# Fitting a minibinder to a Fur family transcriptional regulator

This site on a Fur family transcriptional regulator from Galactobacillus timonensis poses a mixed chemical problem. Exposed hydrophobic side chains lie beside both basic and acidic ones, so a binder must cover a nonpolar surface while accommodating charges of either sign.

The target sequence, possibly one domain of the protein: RTMKSSKYKQQILHYFEEAKDQRFSASRIYQQMQNDQININLVTVYRNLEKLCEENALIKTMDITGEEALYQYARKDHACMNHIHLYCRRCGRIIHLSDSEMQDLSSFLIKTHGFHLECAHSMLVGLCETCAKEEGEIK

The starting 68-residue minibinder: DEEEERIDALFQKFLDIIEKSEDPEVMKELGGIILELMKLLKKQEDRNIAMQIYLRAMRKKRRLLAQQ

The two are predicted to dock like this:
């Protein structure tokens, strides 16, 4: 909120801009800022990461175990931003479609229904293979 | 902003407890306190940060239990 806080936000965003394809935890960002001799506490790192997510500059996801939030640079034309996420409602696993899978799905919807996906805000909810088997799919 | 600074001071105290304590029961008790605090927090940003601190306590609790 202060001029110093705004400077922190821009420096944090810069780390993500230099590694747009990588995901980082708040702890990793905190460590990087300590390594760069920038005096910041961990609460302020959390604050700036949450504000950057609210501004749609970063995307927040969970690691595979669901135990830690990870942040990544958000771009409209970046593959991560332009992909639909598959979310397993039972285990919370997020599955990312490849570029080719997204192209096929998008083209199919355009051809069959004239529907243009807005993938940056789209998520499909279902069950992953393991969870579907555990719920006893019977034909 | 004054309320935000008070909340941040509280969050920093939670993080200090998580860092200093090597007792998984402290992590469990702190986690419970953070969950109750989240019910009182009005701003979504504050609740999101509280959730991150909660998860940090739970990760440390799991690490400590694995060392036993």
């Amino acid at each position: 909120r202060t001029m110093k806080s705004s400077k922190y936000k821009q420096q944090i965003l810069h780390y993500f801009e230099e590694a747009k394809d990588q995901r980082f935890s708040a702890s990793r960002i905190y460590q990087q800022m300590q390594n760069d001799q920038i005096n910041i506490n961990l609460v302020t790192v959390y604050r700036n990461l949450e504000k950057l997510c609210e501004e749609n500059a970063l995307i927040k996801t969970m690691d595979i175990t669901g135990e830690e939030a990870l942040y990544q640079y958000a771009r409209k034309d970046h593959a991560c931003m332009n992909h639909i996420h598959l979310y397993c409602r039972r285990c919370g696993r997020i599955i990312h479609l490849s570029d080719s899978e997204m192209q096929d799905l998008s083209s199919f919807l355009i051809k069959t229904h004239g529907f243009h996906l807005e993938c940056a805000h789209s998520m499909l909810v279902g069950l992953c293979e393991t969870c579907a088997k555990e719920e006893g799919e019977i034909k | 902003d004054e309320e935000e600074e008070r909340i941040d001071a509280l969050f920093q105290k939670f993080l200090d407890i998580i860092e200093k304590s090597e007792d998984p029961e402290v992590m469990k008790e702190l986690g419970g306190i953070i969950l109750e605090l989240m019910k009182l927090l009005k701003k979504q940003e504050d609740r999101n940060i509280a959730m991150q601190i909660y998860l940090r306590a739970m990760r440390k609790k799991r690490r400590l239990l694995a060392q036993q």

All structures and effects described here come from a prediction model and may not reflect real binding. Each round is compared with the baseline, the most favorable design up to that point.

The binder's first helix faces target Leu42, Val43 and Arg47. Its third helix runs from target Lys51 and Arg47, past Tyr46, to a loop carrying Glu67 and Glu68.

## The helical face and its edges

Round 1 tests Leu15Tyr/Asp46Glu, which is predicted to destabilize the complex strongly. Binder Tyr15 still touches target Leu42, and binder Glu46 keeps the salt bridge to target Arg47. Elsewhere some contacts form, but binder Glu45 loses its bridge to target Lys51, and binder Arg59 its bridge to target Glu68. The larger side chains may shift the binder, though neither can be singled out.

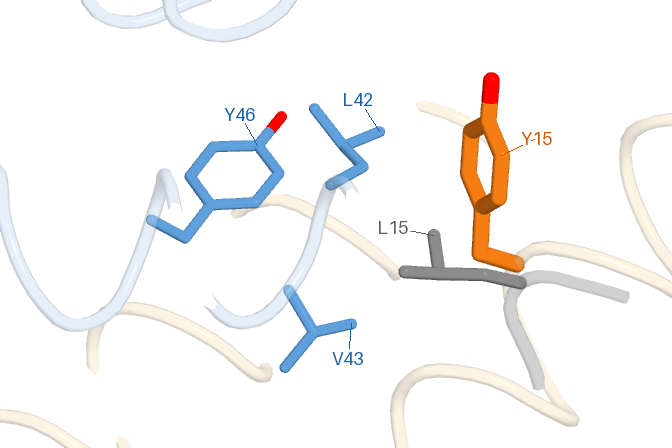
Leu15Tyr near target Leu42, Val43 and Tyr46, with the old side chain gray, the new one orange and target residues blue. Each close-up shows one of several predicted models, with close polar atoms joined by dashes; the text counts only contacts that most of the models share.

In round 2, Gln52Ser is predicted to be harmless, with no real gain. Serine rests against target Tyr46 as glutamine does, suggesting that this contact does not need a long side chain. The baseline keeps Gln52.

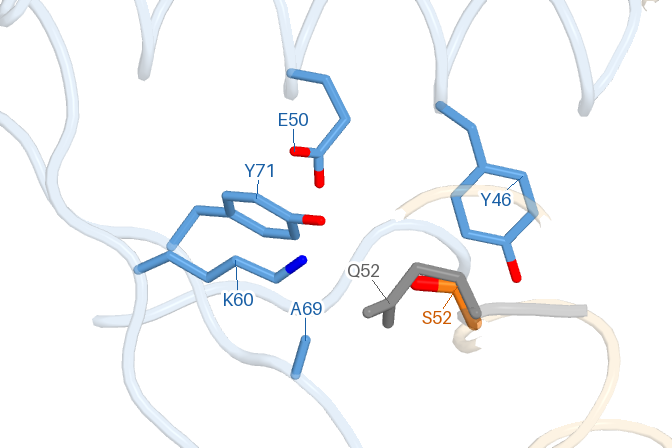
Gln52Ser with target Tyr46, Glu50, Lys60, Ala69 and Tyr71.

Glu45Tyr/Arg56Ser, in round 3, is expected to reduce affinity. Binder Tyr45 lies against target Lys51 and Glu54 but cannot form glutamate's salt bridges to Arg47 and Lys51. Binder Ser56 gives up arginine's hydrogen bond to target Ser27 and its contact with Leu42. Either change could account for the result, and neither is kept.

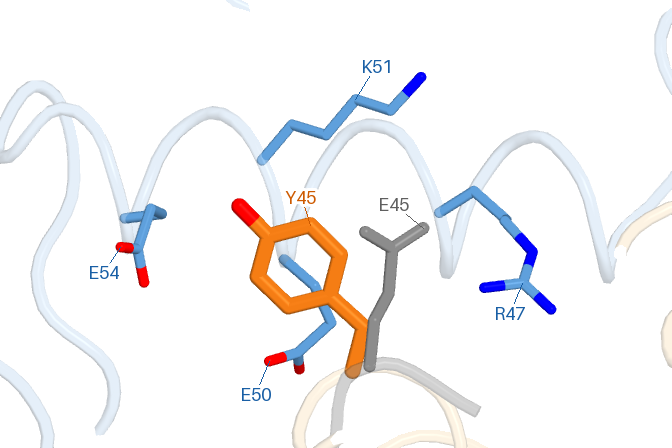
Glu45Tyr with target Arg47, Glu50, Lys51 and Glu54.

Round 4 brings Asp8Tyr/Phe11Leu and a large predicted loss. The model can no longer place the binder reliably, so the new contacts are unknown. In the baseline, both binder residues cover target Val43, and Asp8 also pairs with Arg47. Removing that charge while reshaping the cover plausibly undermines the first helix's fit.

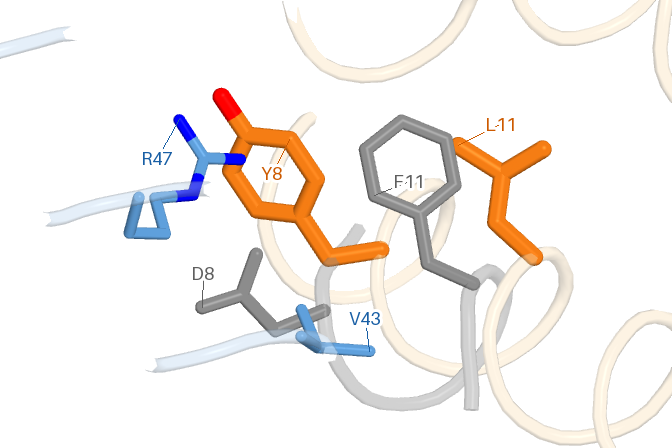
Asp8Tyr/Phe11Leu, overlaid on the earlier pose, with target Val43 and Arg47.

Ile49Ala/Arg59Phe follows in round 5 and is predicted to be very harmful, again leaving the binding geometry uncertain. Binder Ile49 normally sits against target Tyr46 and Arg47, while binder Arg59 hydrogen-bonds to the backbone of target Glu67 and pairs with Glu68. Alanine offers less nonpolar surface, and phenylalanine can make neither polar interaction. Their separate costs are unresolved.

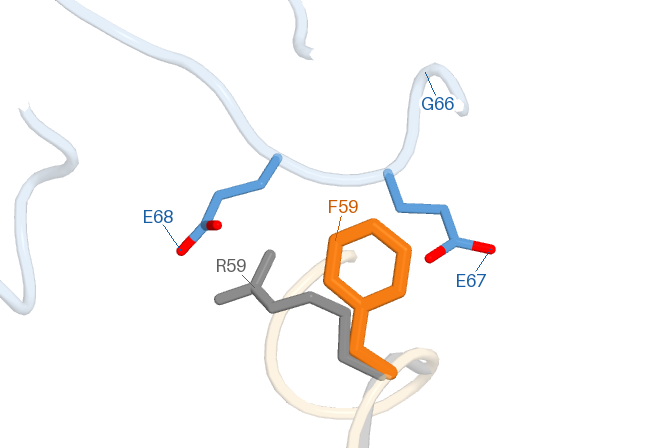
Arg59Phe, overlaid on the earlier pose, with target Gly66, Glu67 and Glu68.

Round 6 tries Leu15Val, which is expected to enhance affinity. Valine keeps the contact with target Leu42. Binder Gln12 gains a hydrogen bond to the backbone of target Val43 and binder Ile53 reaches target Tyr46, although binder Asp8 lies less closely against target Arg47. A smaller side chain may let the helices settle better, which would also fit the result with tyrosine. This design becomes the baseline.

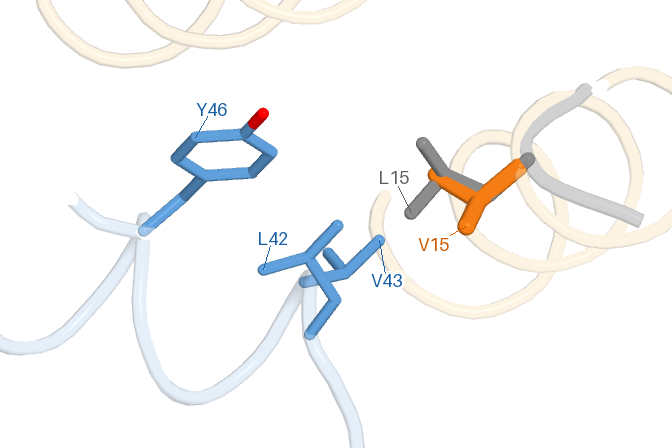
Leu15Val with target Leu42, Val43 and Tyr46.

## The third helix, from acidic loop to basic patch

In round 7, Arg59Tyr is predicted to destabilize the complex. The ring still touches target Glu67, but the backbone hydrogen bond and the salt bridge to Glu68 disappear. This acidic loop seems to prefer a positive hydrogen-bond donor to an aromatic ring, so Arg59 stays.

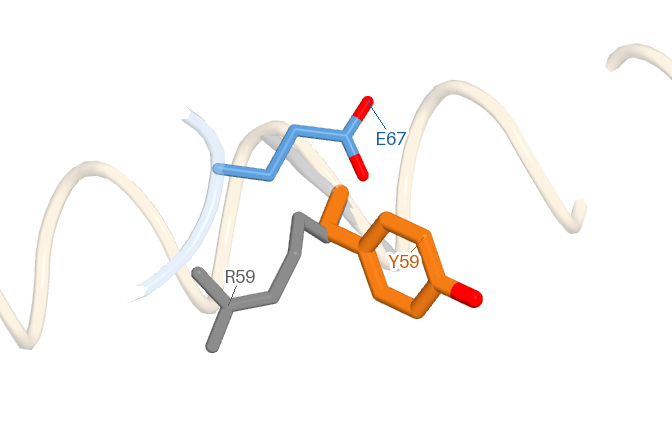
Arg59Tyr beside target Glu67, with the old binder overlaid on the new pose.

Ile49Ser gives a large predicted loss in round 8, with no dependable docking arrangement. In the baseline, binder Ile49 nestles among target Tyr46, Arg47 and Glu50. A small polar residue probably leaves the ring and the aliphatic stems of those side chains poorly covered.

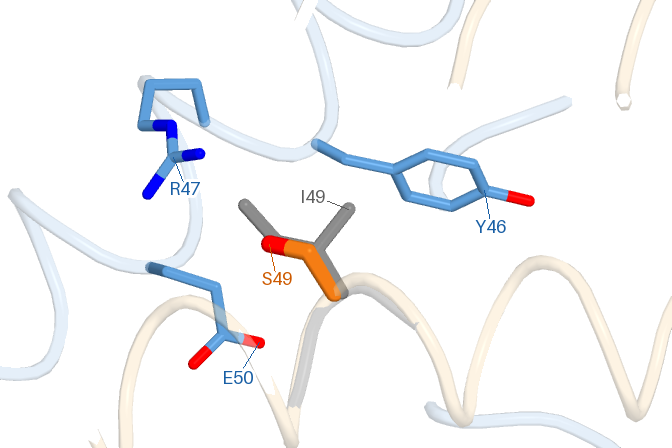
Ile49Ser, overlaid on the earlier pose, with target Tyr46, Arg47 and Glu50.

Round 9 combines Glu45Arg/Leu55Phe and is predicted to leave affinity about the same. Binder Arg45 loses the bridges to target Arg47 and Lys51 and brings like charge near Arg47, but finds a new partner in target Glu54. Binder Phe55 leans on target Glu67, which leucine only grazes, while binder Arg59 and Arg62 lose close contact with that residue. Gains and losses may cancel, and the baseline is unchanged.

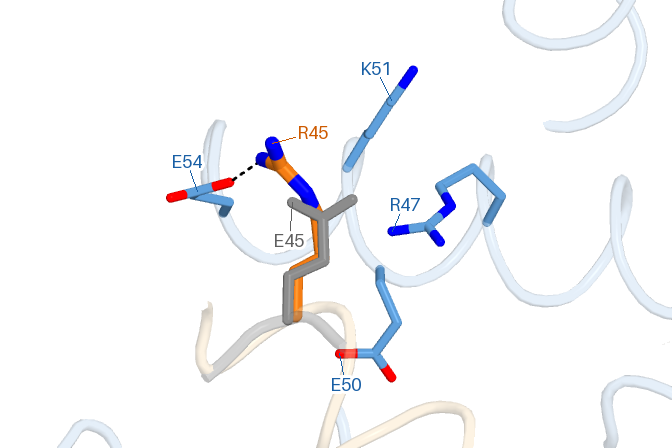
Glu45Arg with target Arg47, Glu50, Lys51 and Glu54.

## Around target Arg47 and the binder's amino terminus

For round 10 the substitution is Asp8Gly, and it is predicted to be harmful. Glycine hardly reaches target Val43 or Arg47, and aspartate's salt bridge is gone. Binder Glu4 picks up a bridge to Arg47, but binder Glu45 loses its own to target Lys51. Glycine's poor helix propensity may add to the cost.

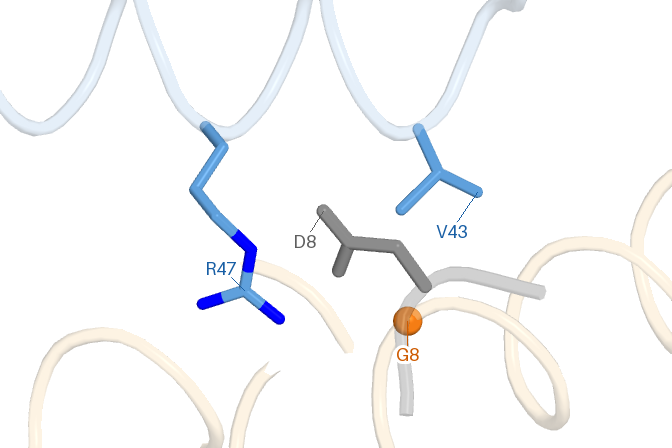
Asp8Gly with target Val43 and Arg47.

Ile49Phe, in round 11, is expected to reduce affinity sharply, and the binder's placement becomes doubtful. Phenylalanine is hydrophobic like isoleucine, but its ring is probably too bulky for the space among target Tyr46, Arg47 and Glu50. Taken with serine, it suggests that size and polarity both matter here.

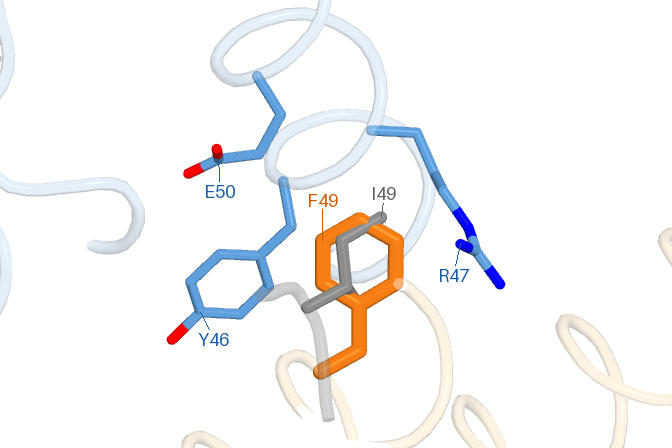
Ile49Phe with target Tyr46, Arg47 and Glu50.

Round 12 pairs Glu4Arg/Phe11Tyr for a predicted loss. Binder Glu4 bridges to target Lys51 in the baseline, whereas Arg4 drops that bridge and puts positive charge beside target Arg47. Binder Tyr11 still covers target Val43, but binder Gln12 loses its backbone hydrogen bond there. Repulsion is a plausible cause, though the added hydroxyl may contribute.

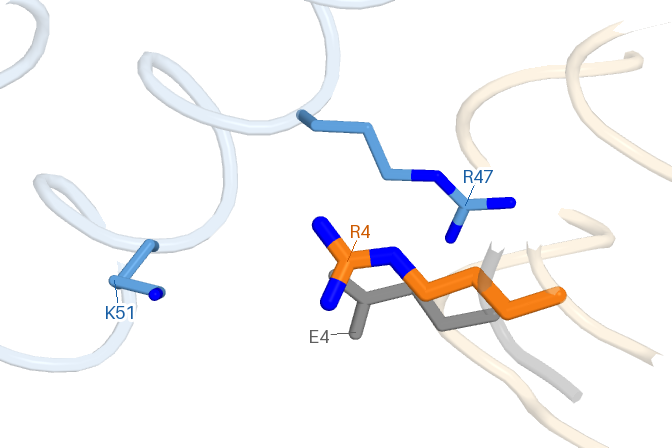
Glu4Arg with target Arg47 and Lys51.

Glu4Tyr, tested alone in round 13, is expected to reduce affinity. Tyrosine stays against target Arg47 and replaces the salt bridge to Lys51 with a hydrogen bond. A neutral partner appears to serve this basic patch less well than a carboxylate, so Glu4 remains.

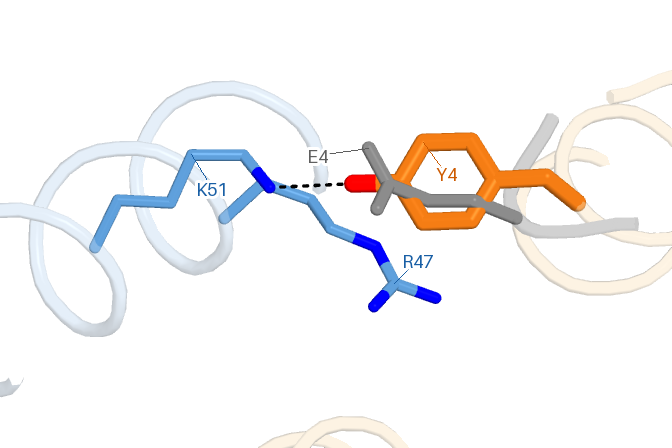
Glu4Tyr with target Arg47 and Lys51.

In round 14, Asp1Asn is predicted to be neutral. Neither residue makes a lasting contact with the target from the binder's terminus, which probably explains why the charge matters little. It is not carried forward.

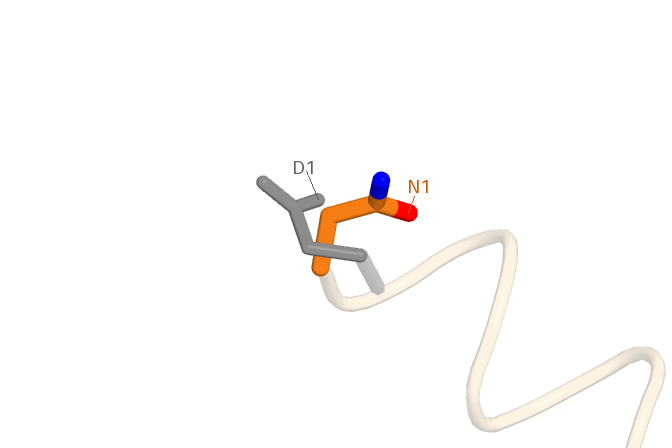
Asp1Asn, with no target residue close enough to draw.

## The start and middle of the third helix

Round 15 introduces Glu45Gln/Asp46Glu, which is predicted to destabilize the complex severely and yields no trustworthy arrangement. In the baseline, both binder acids pair with target Arg47, and Glu45 also with Lys51. Glutamine removes one charge while glutamate moves the other outward. Both designs containing Asp46Glu fare very poorly, but it is never tested alone.

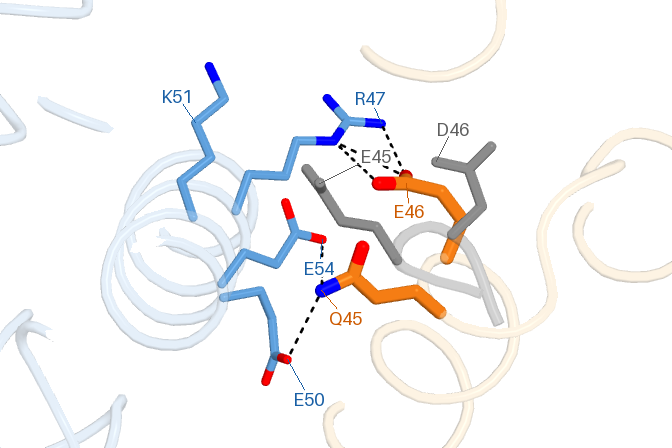
Glu45Gln/Asp46Glu, overlaid on the earlier pose, with target Arg47, Glu50, Lys51 and Glu54.

Glu45Lys/Leu55Val is a predicted loss in round 16. Binder Lys45 trades the bridges to target Arg47 and Lys51 for one to Glu54, and binder Val55 touches target Glu67. Binder Glu4 loses its bridge to Lys51, while binder Arg59 leaves Glu67 and pairs with target Asp63. Since round 9 tolerates a similar charge reversal, these wider shifts may matter more than the charge itself.

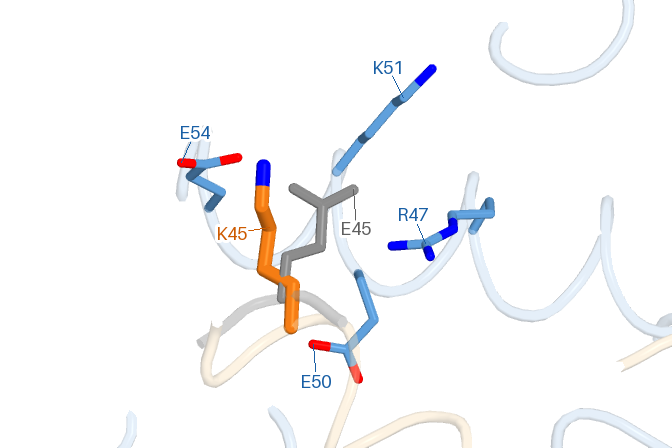
Glu45Lys with target Arg47, Glu50, Lys51 and Glu54.

Round 17 tests Ile49Val/Leu55Arg, which is predicted to stabilize the complex. Binder Val49 preserves the contacts with target Tyr46, Arg47 and Glu50, and binder Arg55 lies against target Met62, which leucine only brushes. Binder Val15 now meets target Val43, and binder Glu45 fits more closely against Arg47 and Lys51, although binder Gln12 and Asn48 lose their hydrogen bonds to the target. Closer packing may outweigh those losses, but neither substitution can be credited alone. Both are kept.

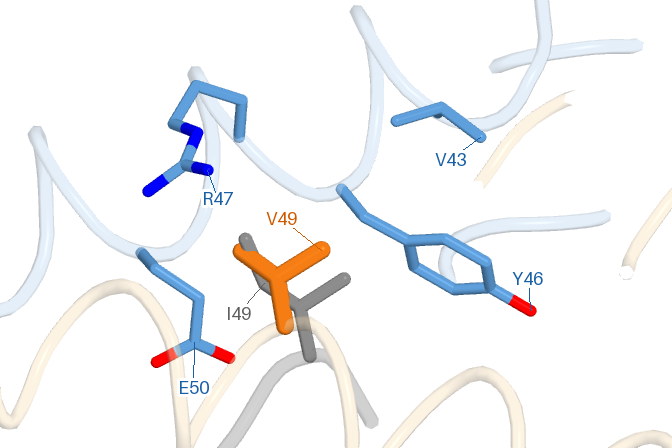
Ile49Val with target Val43, Tyr46, Arg47 and Glu50.

## The whole interface

The best design overall carries Leu15Val/Ile49Val/Leu55Arg. It is a large predicted gain over the start, and its interface is modelled with confidence.

Its sequence: DEEEERIDALFQKFVDIIEKSEDPEVMKELGGIILELMKLLKKQEDRNVAMQIYRRAMRKKRRLLAQQ

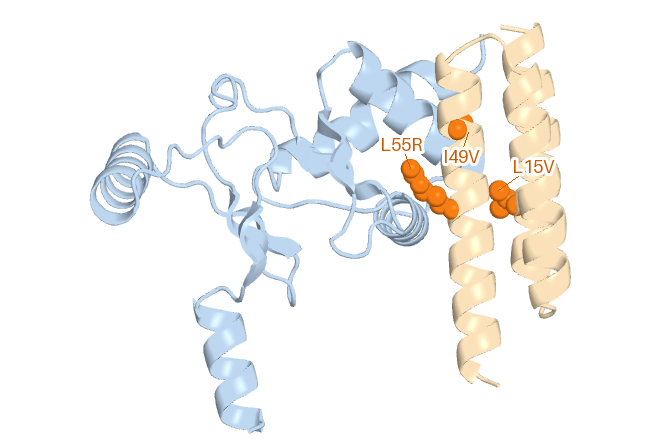
The final complex, with the target pale blue, the binder pale orange and side chains that differ from the start as orange spheres.

The predictions favor compact, branched hydrophobic residues at the center: valine at binder position 15, beside target Leu42 and Val43, and valine or isoleucine at 49, against target Tyr46 and Arg47. Binder Phe11 and Ile53 complete this nonpolar cover.

Around it, they favor complementary charges. Binder Glu4, Asp8, Glu45 and Asp46 meet target Arg47 and Lys51, with direct support for the acids at 4 and 8 and some latitude at 45. Binder Arg59 and Arg62 meet target Glu67 and Glu68, Arg56 reaches target Ser27, and Arg55 covers target Met62. Binder positions 1 and 52 tolerate the substitutions tried.

The changes to avoid, by these predictions, are a small polar or bulky aromatic residue at binder position 49, loss of the acid at 4 or 8, and an aromatic ring in place of Arg59. Tyrosine at 15 and glutamate at 46 also warrant caution, though both are tested only in combination.